Minibinder design against holo-[acyl-carrier-protein] synthase from Malacoplasma iowae

The binder covered a largely helical surface of the synthase, where aromatic and aliphatic side chains lay among several lysines and next to a polar loop. Every structure here was computed, and every effect on binding was a prediction drawn from the modelled interface, with nothing measured.

The target sequence: MKYTCGVDIVLNDRFKTYDIKKVKFILTENEYLEYLKKDDLYKPIFLAGRWAAKEAIFKAISKSSNKTISKNIEIVNDNDGKPICTNINNVSVSISHEKKYTIAFAIYEHNN

The 82-residue starting binder: GSSSEDESVWGAESYELDRLFQEAERFVAQENEENQAFLYQLFYDVLDLSEEEVLARLEALRPSISPEAYEAMAKFIRFMFA

Modelled complex:
């Protein structure tokens, strides 16, 4: 078994002032429906989490760090609130928030 | 009213956003590594800079990149700020 990993850290404040096109550039439709349910205070933090998670997943999977965030990556919380990547197999992701920052970590398991 | 427009906007506009982004990314992937790095940074720049600033950065790259990459990026950028 071989694993690769990725990490990304962002400032929450980066995501406070995005207009709707920018939000929809970052999020999938299912993620956007969840975003709409968040209180305004938590919307930037949610957005930061999804951005950081997608960047971490890209870094874990991609051999190139030049790619932008992919709208083909979707993160939805399971029943326990754990973030799950729903459309890429063998990926595990974790998101943490501390004060101004959001960090995400991803592990991709390569099938031999 | 305007409130129904706000609630329903994911549909066609969001699919057009996806299409324009994917086309821009396809042409960017055909550029050399150095120019790819500059062009990929522009995707981030649309989130945080003004349209004028992003278009100015794209224009600075114009002599070094294909006409197709330039046009696809410009179309995406204008859509993001429309």
């Amino acid at each position: 078994m071989k694993y690769t990993c990725g990490v990304d850290i962002v400032l929450n404040d980066r995501f406070k002032t995005y207009d709707i096109k920018k939000v929809k550039f970052i999020l999938t439709e299912n993620e956007y429906l969840e975003y709409l349910k968040k209180d305004d205070l938590y919307k930037p933090i949610f957005l930061a989490g999804r951005w950081a998670a997608k960047e971490a997943i890209f870094k874990a999977i991609s051999k190139s760090s030049n790619k932008t965030i992919s709208k083909n990556i979707e993160i939805v919380n399971d029943n326990d609130g754990k973030p799950i990547c729903t459309n890429i197999n063998n990926v595990s992701v974790s998101i943490s928030h501390e004060k101004k920052y959001t960090i995400a970590f991803a592990i991709y398991e390569h099938n031999n | 009213g305007s409130s129904s427009e706000d609630e329903s906007v994911w549909g066609a506009e969001s699919y057009e956003l996806d299409r324009l982004f994917q086309e821009a990314e396809r042409f960017v992937a055909q550029e050399n590594e150095e120019n790819q790095a500059f062009l990929y940074q522009l995707f981030y720049d649309v989130l945080d800079l003004s349209e004028e600033e992003v278009l100015a950065r794209l224009e600075a790259l114009r002599p070094s990149i294909s006409p197709e990459a330039y046009e696809a990026m410009a179309k995406f950028i204008r859509f993001m700020f429309a």

At the start, binder L17, F21, F76 and M80 surrounded target F25, while binder L47 lay against target Y18, K22, I26 and W51. Binder W10 reached from a loop to target K24, T28, E29 and Y32. Binder E13, D18 and D48 formed salt bridges with target K21, K71 and R14, respectively. All edits were to the binder, and each mutant was built on and compared with the incumbent, the best design up to that point.

E13I+L47Y+F79M ranked far worse than the starting design. The mutant could not be placed reliably, so its contacts were unknown. Isoleucine could not keep the salt bridge to target K21, methionine replaced a ring that had rested on that lysine, and tyrosine brought a hydroxyl toward the patch around target I26 and W51. Any of these might have contributed.

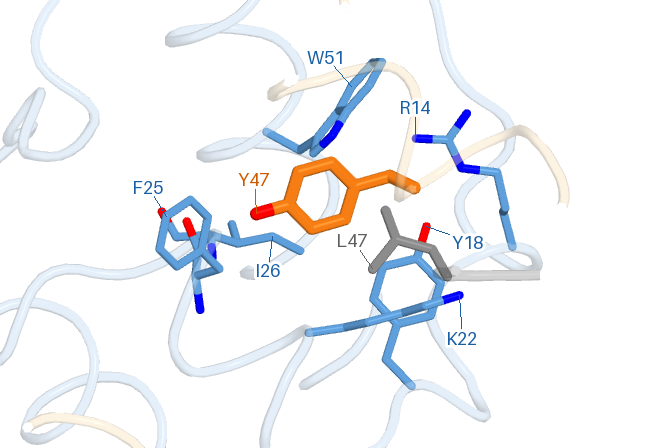
The L47Y edit, with the old side chain in gray, the new one in orange, and target R14, Y18, K22, F25, I26 and W51 in blue. These views use one predicted model apiece and draw its polar contacts as dashes; the text goes by what most predictions agree on, which may be fewer bonds.

E13Y+D48Q+F76D gave a large predicted loss, with no dependable model of the complex. It removed the acids that had paired with target K21 and R14, and put a charge on binder helix 5 where a phenyl ring had met target F25. Burying aspartate there was plausibly costly, though its share could not be separated.

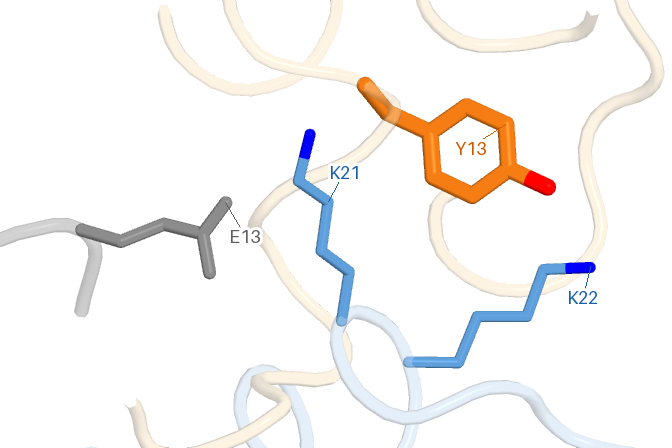
E13Y beside target K21 and K22, with the mutant superimposed on the incumbent's pose.

With D48G+F76I+F79M, the design ranked worse. Binder G48 lost the links to target R14 and Y18, I76 no longer held contact with target F25, and M79 kept only its backbone hydrogen bond to target K21. New contacts elsewhere, with target K24, K71 and N72, apparently did not make up for these losses.

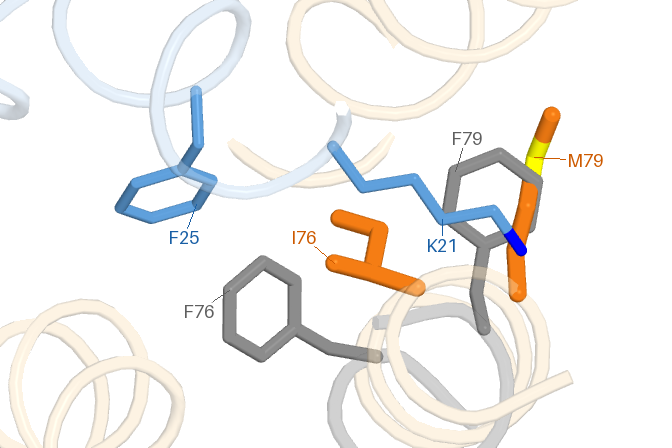
F79M and F76I with target K21 and F25.

A large predicted loss followed F21Y+Y44S+V46P, whose position on the target was uncertain. Binder F21 had touched target F25, and binder Y44 had lain against target W51 while hydrogen-bonding to E55. Binder V46 had only grazed target K22, but a proline within helix 3 could have distorted a helix that supplied several contacts.

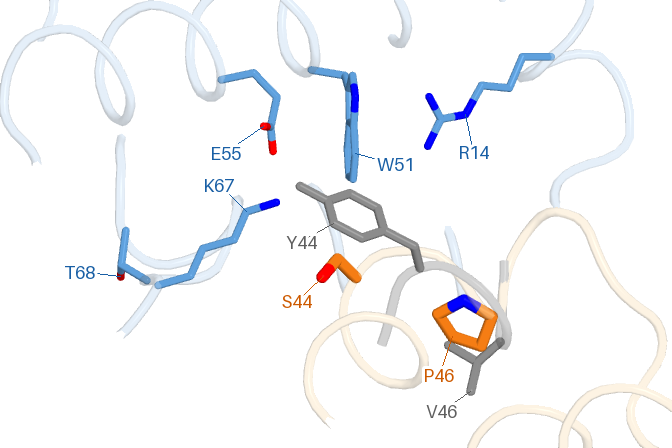
Y44S and V46P with target R14, W51, E55, K67 and T68.

E7D+Y15R+V46I ranked better and became the incumbent. Neither acid at binder position 7 had a lasting target contact, R15 gave up the tyrosine's faint touch on target E29, and I46 brushed target K22 as valine had. Elsewhere, binder S14 gained a hydrogen bond to target K24, and binder F21 reached target K71. The edited residues' own contacts did not explain the gain.

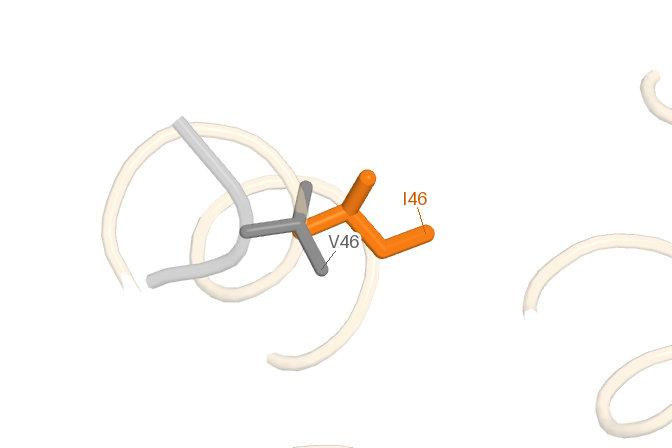
V46I on the binder, with no target residue near enough to draw.

E13L+S14G+D48E brought a predicted gain and was carried forward. On helix 2, L13 traded the salt bridge for nonpolar contact with target I20 and K21, and G14 lost the hydrogen bond to target K24. On helix 3, E48 kept the hydrogen bond to target Y18 and restored the salt bridge to R14, which the incumbent had lacked. Glutamate's extra reach may have helped, as may binder L47's new contacts with target K22 and F25.

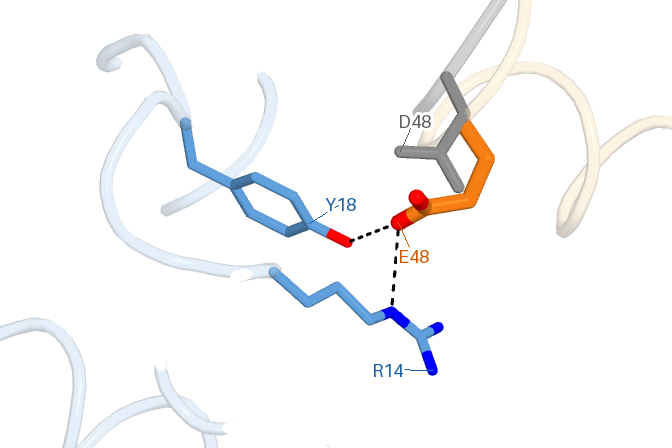
D48E beside target R14 and Y18.

The mutant G14M+D18S+Q36K ranked far worse and yielded no trustworthy pose. Serine removed the charge that had paired with target K71. Lysine replaced a glutamine hydrogen-bonded to target N66, adding positive charge near a loop that already carried lysines, while methionine added bulk close to target K24. Poorer charge matching was one reasonable explanation.

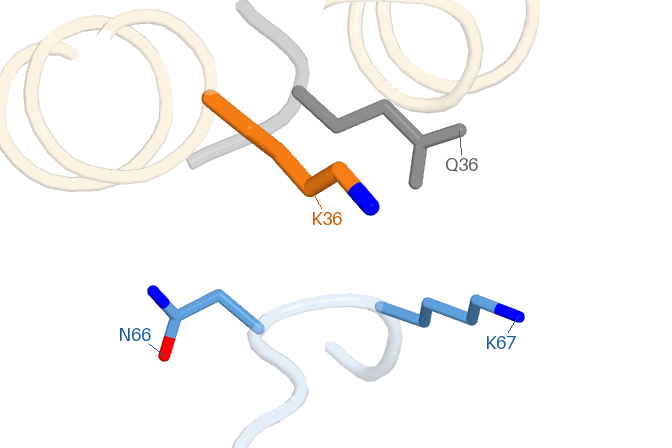
Q36K beside target N66 and K67.

For E33D+Q36A+F79S the result was a predicted loss. Binder A36 could not keep the hydrogen bond to target N66, and D33 lost a marginal contact with the same residue. S79 preserved the backbone hydrogen bond to target K21 but not the ring's packing. Binder L17 and L47 also lost contact with target F25, suggesting a looser hydrophobic centre despite new contacts with target I69.

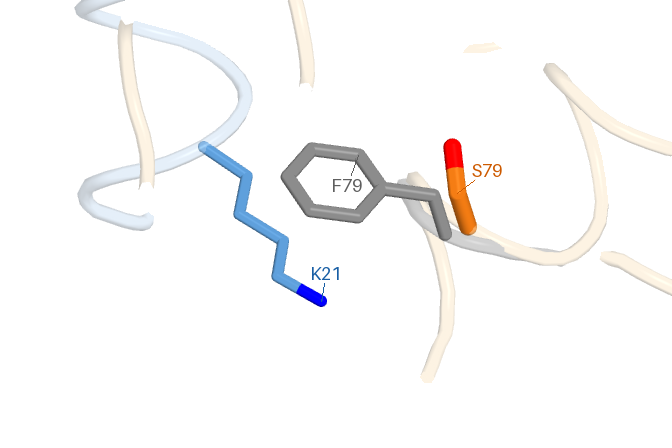
F79S next to target K21.

V9T+L13N+L47F ranked better, making it the new incumbent. Binder F47 touched the same target residues as leucine had, Y18, K22, F25, I26 and W51, though without the backbone hydrogen bond to K22. A larger ring plausibly filled this aromatic patch more fully. T9 exchanged valine's packing against target Y32 and L33 for a backbone hydrogen bond to K24, and N13 left target I20 and K21 to hydrogen-bond to K24 too. Binder D6 and D7 added backbone hydrogen bonds to target K24 and Y32, respectively, while binder E48 lost its bond to target Y18. The ring, the polar network or both could have produced the gain.

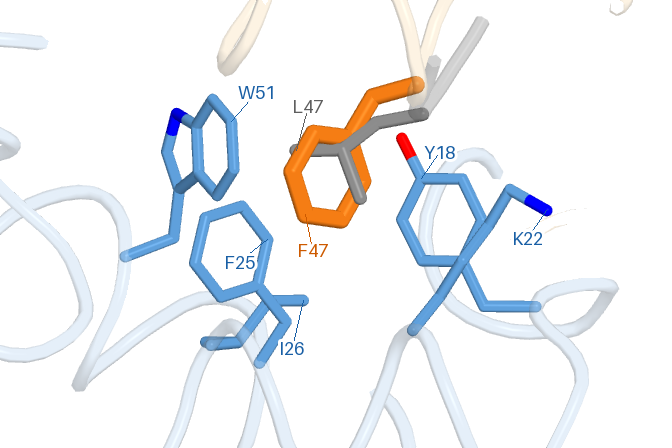
L47F among target Y18, K22, F25, I26 and W51.

D18E+E25I+F47L produced a large predicted loss, and no reliable placement emerged. Isoleucine could not repeat binder E25's hydrogen bond to target N72, and E18 lengthened the acid that had paired with target K71. Since leucine at position 47 had served in earlier incumbents, the two helix 2 edits seemed likelier causes of so steep a fall.

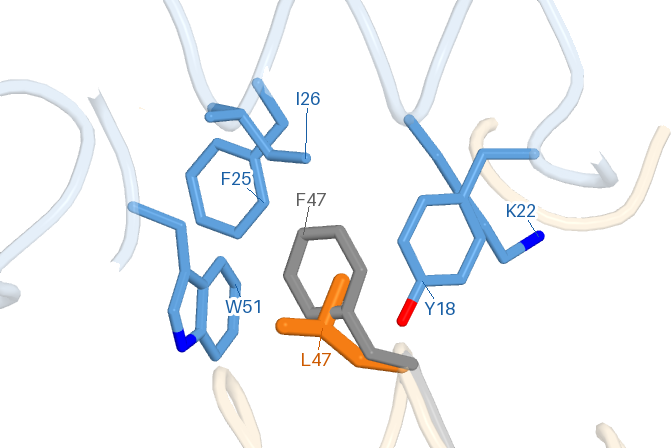
F47L with target Y18, K22, F25, I26 and W51, the mutant overlaid on the incumbent's pose.

E25S+F43L+F76M ranked far worse. The binder adopted a different pose, with S25 hydrogen-bonded to target S96 instead of N72, L43 skimming target C5, V7 and F105, and M76 resting on F105. Both replaced phenylalanines had contacted target F25, so losing them together may have weakened the modelled preference for the original site.

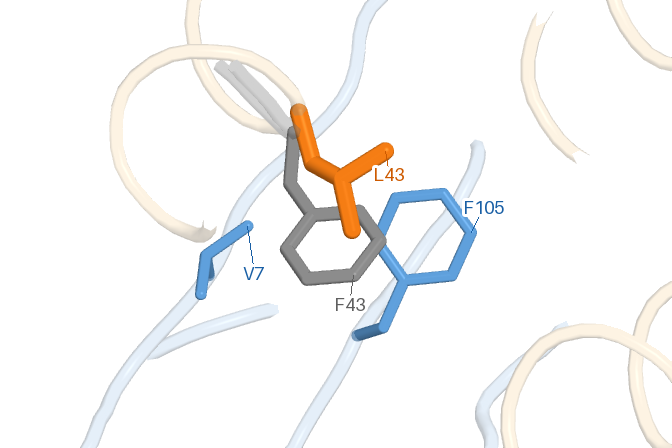
F43L with target V7 and F105, the incumbent overlaid on the mutant's pose.

Y40R+F43L+Y44S left the ranking essentially unchanged, and the incumbent stayed. Binder R40 only brushed target K67 and T68, where tyrosine had packed along the loop, and S44 gave up target W51, E55 and I69. L43 still met target F25. The two tyrosines therefore seemed less important than their contacts implied, and Y44S and F43L became less likely sole causes of the earlier losses that included them.

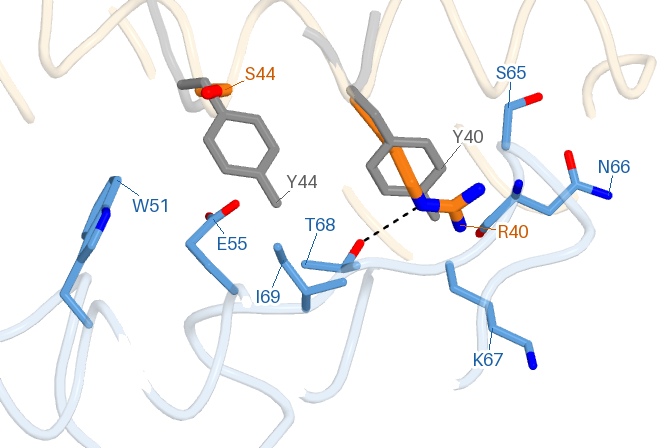
Y40R and Y44S with target W51, E55 and the stretch from S65 to I69.

The outcome of S8L+W10G+D18T was a large predicted loss. Binder L8 remained peripheral, but G10 reduced the tryptophan's broad contact with target K24, T28, E29 and Y32 to a light touch on K24. T18 lost the salt bridge to target K71. The hydrogen bonds from binder D6, D7 and N13 also disappeared, suggesting that the indole had helped hold the N-terminal segment in place.

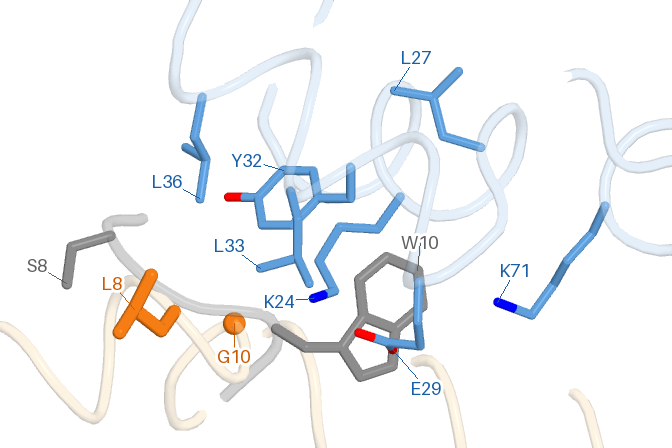
W10G and S8L with target residues including K24, E29, Y32 and L36.

D18E+Y40M+F47W ranked far worse, with too uncertain a pose to assign contacts. Tryptophan might have been too large for the patch by target I26 and W51, and glutamate might have misplaced the charge facing target K71. Methionine removed a ring from beside target N66, K67 and T68, but that seemed less suspect because an earlier mutant had tolerated the ring's loss.

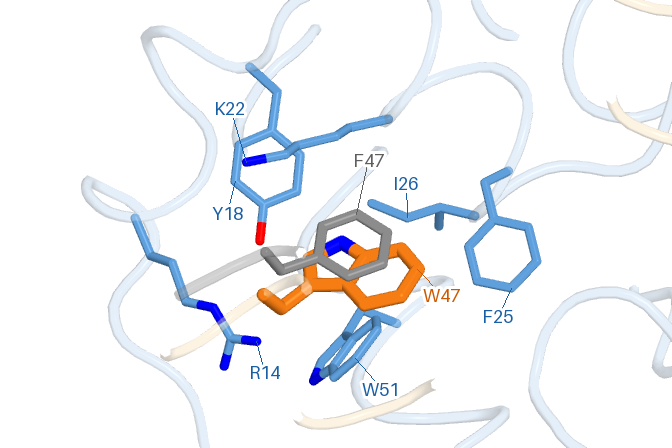
F47W among target R14, Y18, K22, F25, I26 and W51.

W10E+L17F+F21M led to a large predicted loss. The pose shifted, and binder E10 lay against target I20, away from the tryptophan's former partners. F17 and M21 both still touched target F25, but binder D6, D7 and T9 lost their backbone hydrogen bonds. New salt bridges to target K24 and K71 did not appear to compensate for the displaced N-terminal segment.

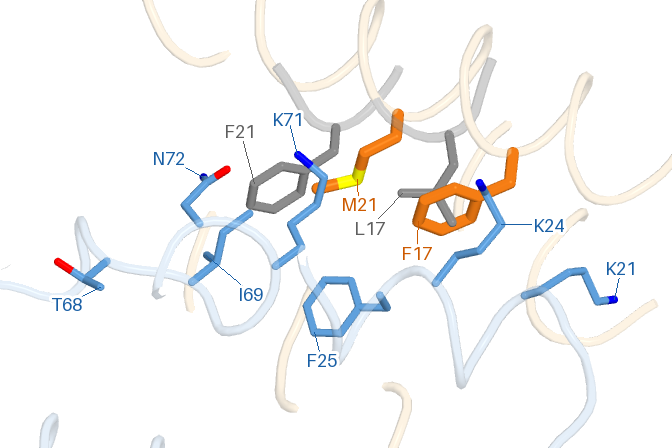
L17F and F21M with target residues including K21, K24, F25 and K71.

Y44H+I46H+A82Q ranked worse. Binder H44 hydrogen-bonded to target E55 in place of the tyrosine's wider packing, H46 pressed against target K22 and F25 where isoleucine had hardly reached, and Q82 kept the backbone hydrogen bond to target K21. Given the earlier tolerance of serine at position 44, a polar ring intruding beside target F25 was a plausible cause, though not an isolated one.

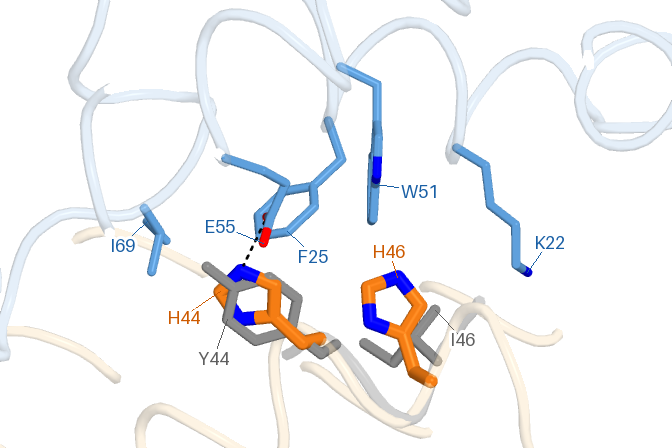
Y44H and I46H with target K22, F25, W51, E55 and I69.

L17F+F76Y+F81I came out as a large predicted loss. Binder F17 kept target K24, F25 and K71 but lost K21, Y76 made only slight contact with target F25, and I81 lost a faint touch on target K22. The backbone hydrogen bonds from binder D6, D7 and T9 vanished again. Both mutants containing L17F shared that change, hinting that extra bulk there unsettled the neighbouring segment, although the hydroxyl on Y76 could also have hurt.

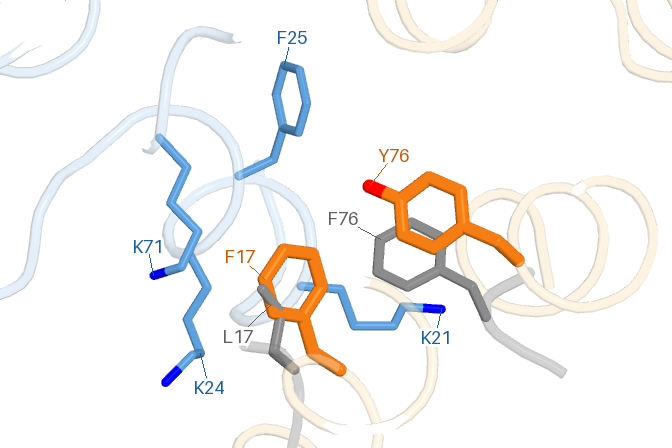
L17F and F76Y with target K21, K24, F25 and K71.

The best design overall was the incumbent established by V9T+L13N+L47F. It differed from the start by E7D+V9T+E13N+S14G+Y15R+V46I+L47F+D48E, ranked far better than the start, and had a confidently predicted interface.

Its sequence: GSSSEDDSTWGANGRELDRLFQEAERFVAQENEENQAFLYQLFYDIFELSEEEVLARLEALRPSISPEAYEAMAKFIRFMFA

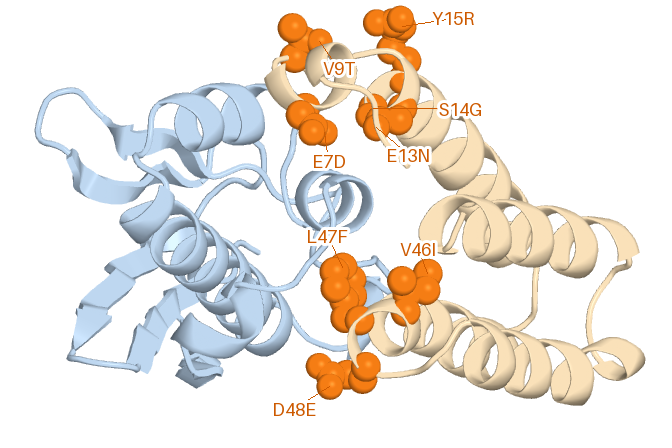
The whole final complex, with the target in pale blue, the binder in pale orange and the side chains that differ from the start as orange spheres.

The predictions favored a hydrophobic enclosure for target F25, built from binder L17, F21, F43, F47, F76 and M80, with F79 alongside on target K21. At position 47, leucine was workable and phenylalanine belonged to the best design, whereas tyrosine and tryptophan appeared only in large losses. Every mutant that replaced binder L17, F21, F76 or F79 ranked worse, which argued for keeping that leucine and those phenyl rings. Because edits always came in groups, each of these preferences remained an inference.

Around that centre, the predictions favored tryptophan at binder position 10, hydrogen bonds from the N-terminal region to target K24, and acids facing target R14 and K71. Glutamate suited position 48, while every mutant that replaced binder D18, even with glutamate, ranked far worse. Binder E25 and Q36 offered polar partners for target N72 and N66. Position 13 did not need its salt bridge, and the tyrosines at 40 and 44 looked replaceable. The changes to avoid, by these predictions, were polar or oversized side chains around target F25, proline within helix 3, and removal of binder W10 or D18.